The target is 3-oxoacyl-ACP synthase from the Bacillus cereus group, possibly a single domain of it: MSTAEEKELIENMLLCYLLSEEEMLITYYEDGYLLSSYMTVVGIDQQNSAVICTDAFCNKMKLQFSNIIDVK

The starting design is a minibinder of 89 residues: NNSNPELYAFFNEEEKKILPELVDEAYDKIIRTIKERGIKEPKEIYALVMRVVAEAVYERFGPDPETRFNARTVLIHELKERLKDILSQ

Predicted structure:
Amino acid sequence: MSTAEEKELIENMLLCYLLSEEEMLITYYEDGYLLSSYMTVVGIDQQNSAVICTDAFCNKMKLQFSNIIDVK
Amino acid sequence: NNSNPELYAFFNEEEKKILPELVDEAYDKIIRTIKERGIKEPKEIYALVMRVVAEAVYERFGPDPETRFNARTVLIHELKERLKDILSQ
Repeated sequence: MSTAEEKELIENMLLCYLLSEEEMLITYYEDGYLLSSYMTVVGIDQQNSAVICTDAFCNKMKLQFSNIIDVK
Repeated sequence: NNSNPELYAFFNEEEKKILPELVDEAYDKIIRTIKERGIKEPKEIYALVMRVVAEAVYERFGPDPETRFNARTVLIHELKERLKDILSQ
């Protein structure tokens, strides 16, 4: 869980990566595990507060904003 | 004006009219600034786009953070398509 400032920072970075299409290193929780992976942002699912990404193997993933810990 | 209605789903009819105007205004400002300042580096262009979009939304939309984020998302999607040729150079 992130503070309001940390949430805004992550949202800004996701929009920047949406624009640039560059790979981001994203750290997130999945089923109680903390994972890090290189992904590119494909879109923002505003209705579900989620980012749509693809990983290096072209697998499409949908990550809830609330589960995102860090983006670099 | 955009053919992707899901992108605009969060906005009322008045806001749906404002958003295309903001996209047009932001695009013109971005292009003018690139030309006037001789900006060539992609990272500088991305930073300019993010700044112009944030300013446009701040001026025209109310203080609700979710509404502002959704508006910025619309502008980024639309501007990405319009700037595709410049960004691919």

The site centres on the target's helical L15, L18 and L19, with I44 on a strand and F65 adding to the greasy surface. Around them lie the target's polar E11, N12, S20, E21, Q46 and Q47. The binder meets this surface with its second and third helices and an early loop. All structures here are computed, and every effect on binding is a judgement from a predicted interface, with nothing measured. Each step makes replacements in the binder, starting from the template, the best design so far.

What happens with Y46Q, M50V and T73I? In the binder's second helix, Y46 rests on the target's L19 and S20 and M50 on L15, C16 and L19, while T73 in the third meets I44 and Q46. The variant is expected to be a weaker binder. I73 keeps the same partners, but the glutamine reaches only S20, and V50 trades L19 for N12. Uncovering the target's L19 is a plausible cost.

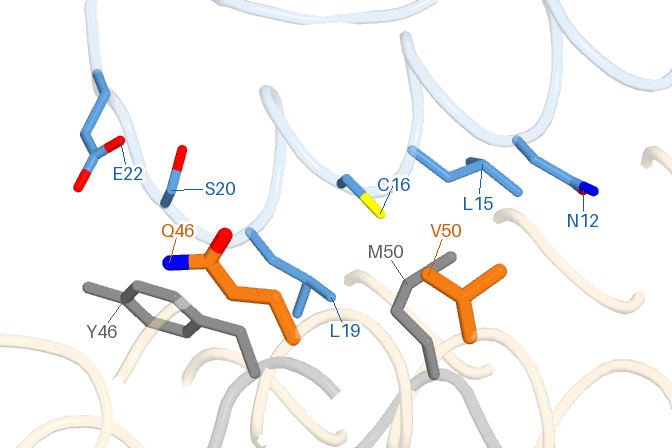
Binder M50V and Y46Q near target N12, L15, C16, L19 and S20, with old side chains gray, new ones orange and target residues blue. Dashes in these pictures mark polar contacts in a single prediction; a bond that most other predictions lack is treated as absent in the text.

How do F69H, R72L and I76V fare, all in the third helix? F69 nestles among the target's E11, L15, I44 and F65, R72 hydrogen-bonds to N12 and leans on L15, and I76 covers L18 and L19. This step scores far below the template. H69 gains a hydrogen bond to the target's Q46 but leaves I44 and F65, while L72 and V76 only graze the surface. Thinner hydrophobic packing and the lost bond to N12 may both contribute.

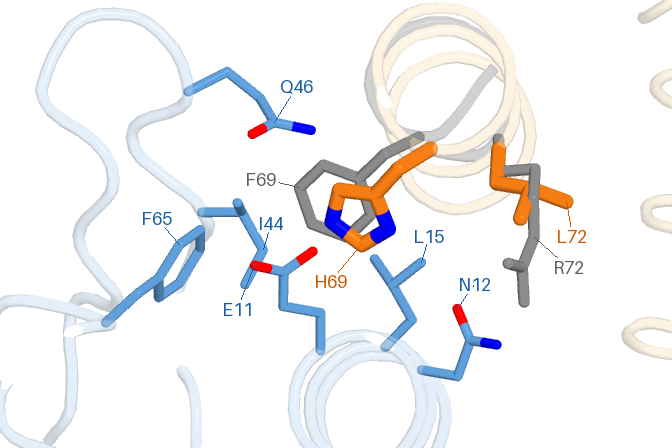
Binder F69H and R72L beside target E11, N12, L15, I44, Q46 and F65.

What about D24E in the first helix, with P42K and R51A in the second? None of the old residues has a lasting contact with the target. The variant scores about level with the template, which stays. The new side chains also remain clear of the target, probably explaining the indifference.

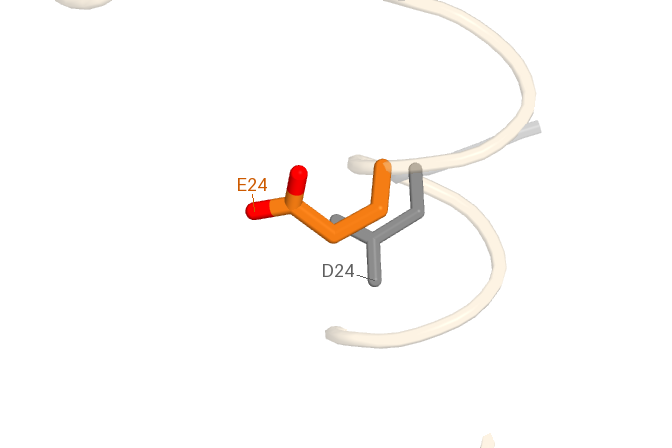
Binder D24E, with no target residue near enough to draw.

Where do Y46F, R72L and I76P lead? They replace the tyrosine on the target's L19 and S20, the arginine bonded to N12 and the isoleucine over L18 and L19. The combination is predicted to weaken binding greatly. No reliable bound arrangement emerges, so there are no new contacts to read. Proline lacks the backbone hydrogen that a helix needs, making P76 a suspect, though it is not tested alone.

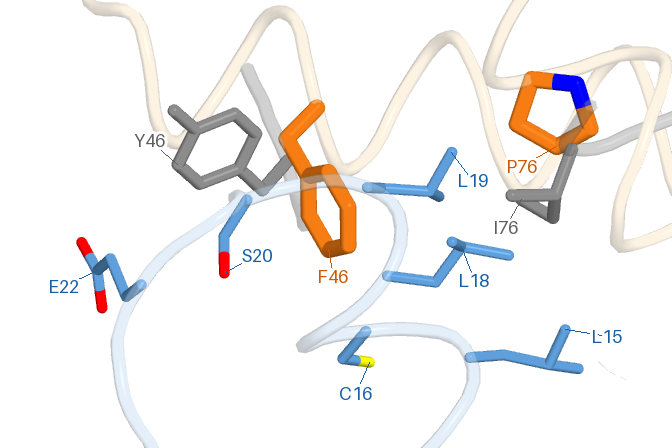
Binder Y46F and I76P near target L15, C16, L18, L19 and S20.

Suppose the replacements are F10V, F69S and K80S? The binder's loop residue F10 lies on the target's Q46 and Q47, and F69 on the patch around I44 and F65. K80, in the third helix, packs against L18, L19 and E21, bonds to the L18 backbone and forms a salt bridge with E21. The result is far inferior by the score. V10 keeps its partners, but S69 only hydrogen-bonds to E11 and S80 just brushes L19. A new salt bridge from R72 to the target's E8 apparently cannot repay those losses.

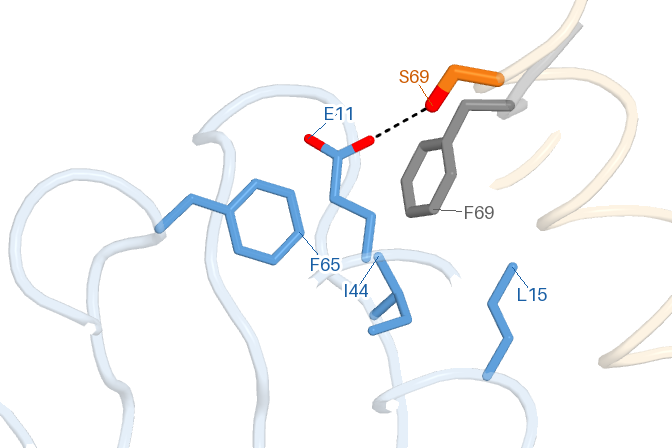
Binder F69S facing target E11, L15, I44 and F65.

What do Y46L, F69E and N70T do? The two aromatic rings cover the target's L19 and its I44 and F65 patch, respectively, and N70 in the third helix hydrogen-bonds to the target's Q46. They are predicted to diminish binding sharply, and the binder finds no dependable placement. One possible reason is that E69 brings a negative charge to a greasy patch beside the target's already negative E11.

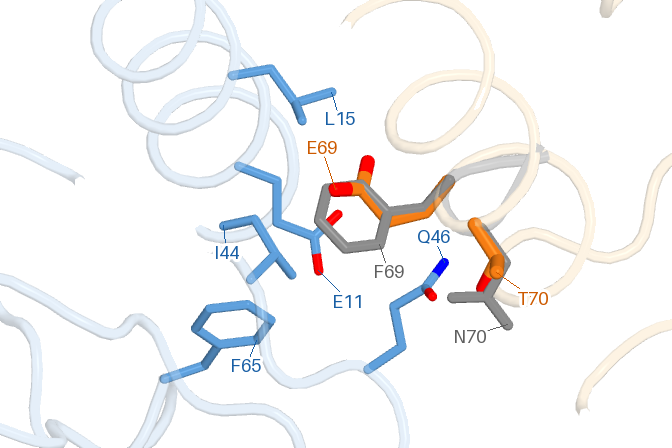
Binder F69E and N70T, laid onto the earlier design's pose, near target E11, L15, I44, Q46 and F65.

How does the interface take F10V, M50F and N70Q? F10 and N70 both meet the target's Q46, F10 also touches Q47, and M50 spans L15, C16 and L19. Predicted binding is essentially unchanged, and the template is kept. V10 retains both partners, Q70 keeps a backbone hydrogen bond to Q46, and F50 packs only on C16. These positions seem to allow some latitude, although opposing effects could be cancelling.

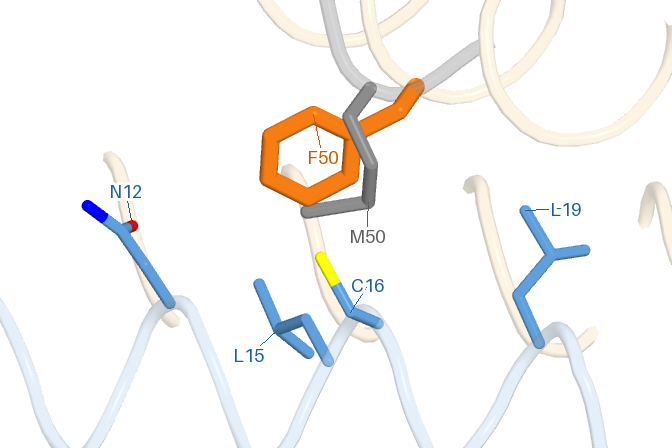
Binder M50F beside target N12, L15, C16 and L19.

What follows from K43R, I76F and K80R? K43 in the second helix skims the target's E22, I76 sits on L18 and L19, and K80 ties into the L18 backbone and E21. This variant is expected to be a much weaker binder. R43 loses touch, and F76 shifts from L18 to L15. R80 still packs against E21, but it loses the salt bridge and bonds to the backbone of V42 instead of L18. Keeping the charge evidently does not preserve lysine's geometry, and the bulkier ring may add crowding.

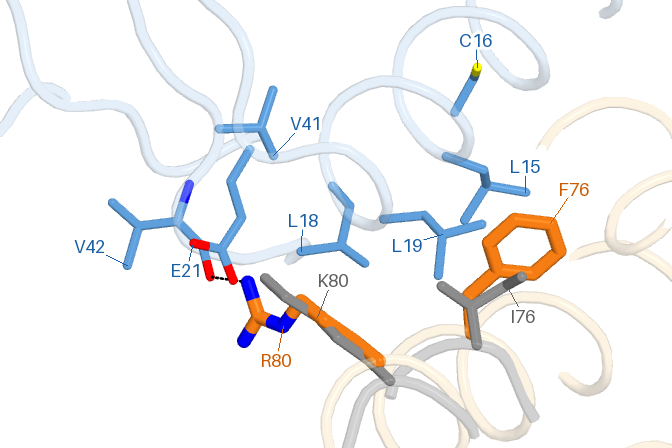
Binder K80R and I76F near target L15, L18, L19, E21 and V42.

And L19A, I76V and H77Y? The binder's own L19, in its first helix, is away from the interface. I76 covers the target's L18 and L19, while its neighbour H77 only grazes L18, G43 and I44. This step is predicted to strengthen binding, and all three replacements enter the template. A19 stays out of contact and V76 touches lightly, but Y77 packs on L18 and hydrogen-bonds to the I44 backbone. A ring that covers a leucine while its hydroxyl reaches a strand is the likeliest source of the gain, though no variant isolates it.

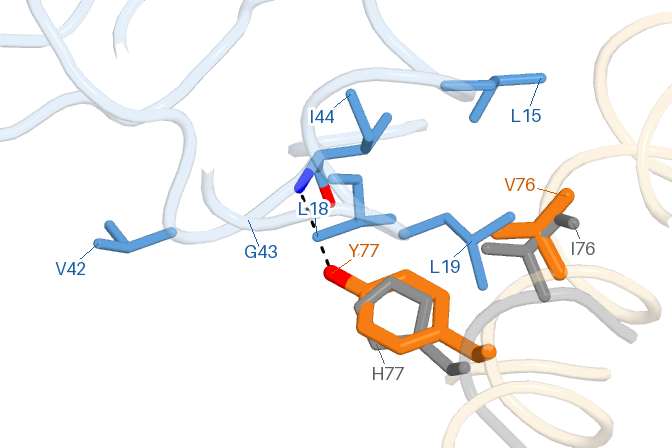
Binder H77Y and I76V among target L15, L18, L19, V42, G43 and I44.

What comes of Y46W, M50L and Y77H? Y46 lies on the target's L19 and S20, M50 now on L15 and C16, and Y77 joins L18 to the I44 backbone. The variant scores well below the template. W46 keeps its partners and L50 adds L19, while H77 packs on L18 and I44 without the hydrogen bond. That missing bond may matter, but the contacts hardly explain so large a fall.

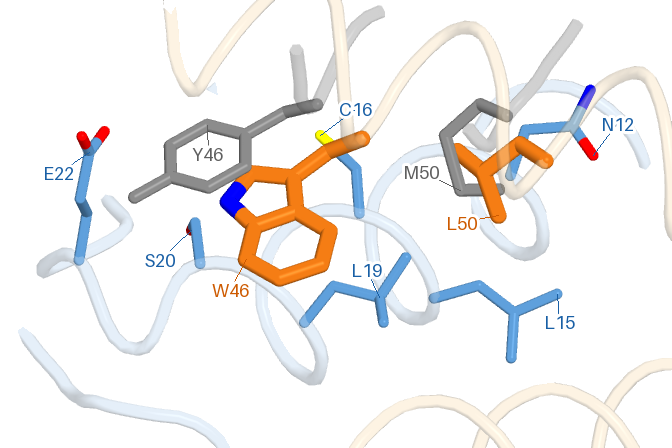
Binder M50L and Y46W near target L15, C16, L19 and S20.

How about L7K, F69Y and Y77M? L7, in the binder's early loop, brushes the target's Q46, F69 meets E11, L15, I44 and F65, and Y77 holds L18 and the I44 backbone. A steep drop in binding is predicted. K7 has no lasting contact, Y69 lets go of L15 and I44, and M77 scarcely reaches L18. The added hydroxyl may fit poorly at 69, and methionine cannot supply the tyrosine's hydrogen bond at 77.

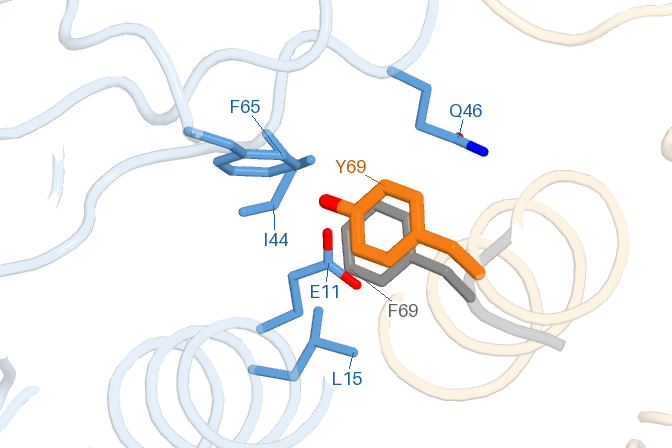
Binder F69Y beside target E11, L15, I44, Q46 and F65.

What is the effect of Y46F, R72P and L87P? Y46 covers the target's L19 and S20, R72 bonds to N12, and L87, late in the third helix, skims L19. By the score this design is greatly inferior, and it has no trustworthy docked position. Two prolines probably disrupt the third helix, so little can be concluded about F46.

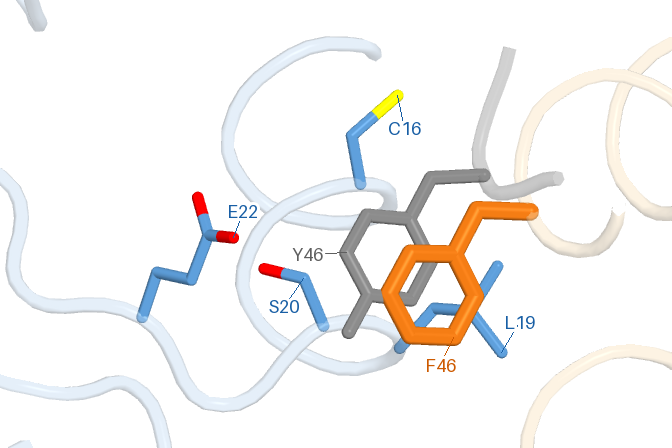
Binder Y46F near target C16, L19, S20 and E22.

Where do F10L, N70E and K80S leave the design? F10 rests on the target's Q46 and Q47, N70 bonds to Q46, and K80 holds the L18 backbone and E21. These replacements are predicted to weaken binding severely, and the complex is too uncertain to give contacts. Serine is short and uncharged, so losing lysine's links is a reasonable guess, though the other replacements may share the cost.

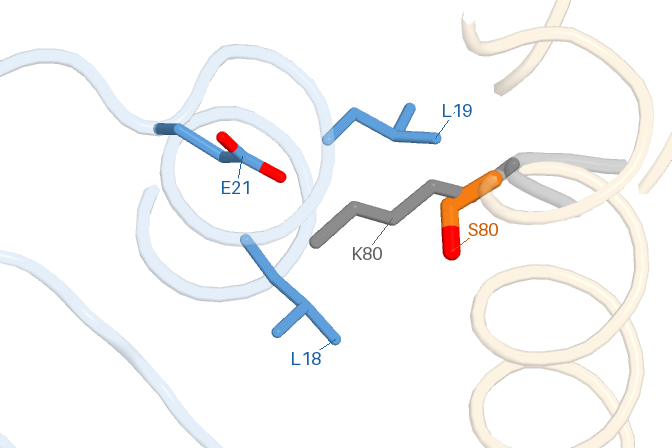
Binder K80S facing target L18, L19 and E21.

What might N2P, A54S and S88A do? N2 and S88 lie near the binder's ends and A54 in its second helix, and none steadily touches the target. The variant scores above the template and takes its place, carrying all three forward. P2 and A88 remain out of contact, and S54 only brushes the target's N12. The contacts do not explain the gain, which might reflect a subtle change in the binder's own fold.

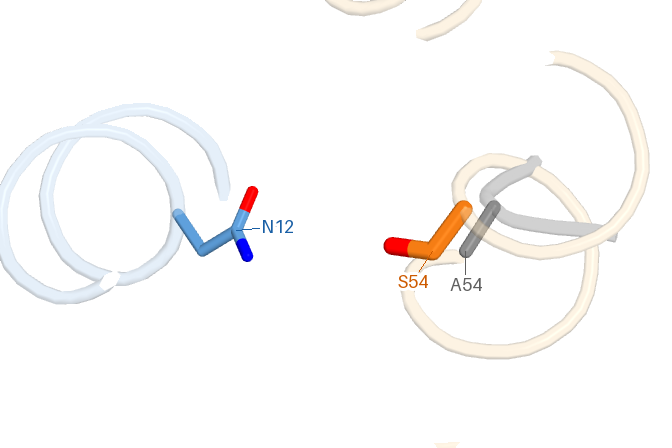
Binder A54S near target N12.

How do D24E, D28E and R51S compare? The aspartates in the first helix and the arginine in the second all sit clear of the target. No real change in binding is predicted, and the template stands. The new residues make no steady contact either, so these positions appear tolerant.

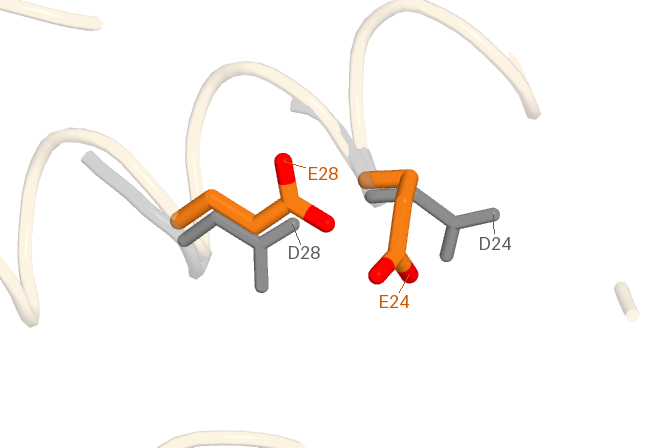
Binder D24E and D28E, with no target residue within drawing range.

What happens with L7I, R72L and L87M? L7 and L87 graze the target's Q46 and L19, respectively, while R72 now forms a salt bridge with E11 as well as its bond to N12. The step is predicted to diminish binding. I7 still grazes Q46, M87 packs on L19, and L72 settles on L15. The added greasy contact probably fails to make up for arginine's polar links.

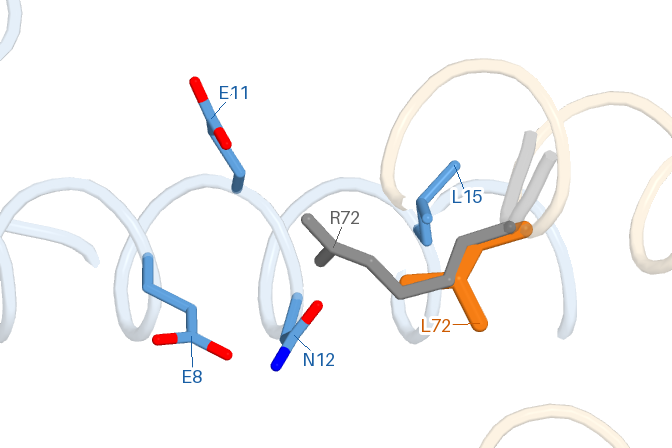
Binder R72L near target E8, E11, N12 and L15.

The best design overall carries N2P, L19A, A54S, I76V, H77Y and S88A. It has a confidently predicted interface and is expected to be a much stronger binder than the start: NPSNPELYAFFNEEEKKIAPELVDEAYDKIIRTIKERGIKEPKEIYALVMRVVSEAVYERFGPDPETRFNARTVLVYELKERLKDILAQ

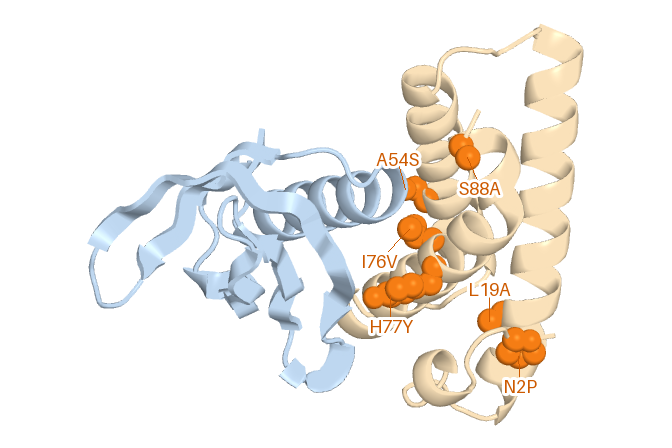
The whole final complex, with the target pale blue, the binder pale orange and side chains that differ from the start as orange spheres.

What, then, does this target want? The predictions favor hydrophobic cover over its leucines, edged with well-placed polar links, though every step changes several residues and single assignments remain inferences. On the binder, they favor phenylalanine at 69 against the target's L15, I44 and F65, and tyrosine at 77 to cover L18 and bond to the I44 backbone. They favor arginine at 72 for E11 and N12, and lysine at 80 for E21 and the L18 backbone. Binder Y46, V49, M50, T73 and a modest side chain such as valine at 76 complete the cover, with F10 over the target's Q46 and Q47.

There seems to be room for variation at binder positions 24, 28, 42 and 51, and some at 10, 50 and 70. The predictions argue against polar or charged side chains at 69, leucine at 72, serine or arginine at 80, giving up the tyrosine at 77, and prolines in the third helix.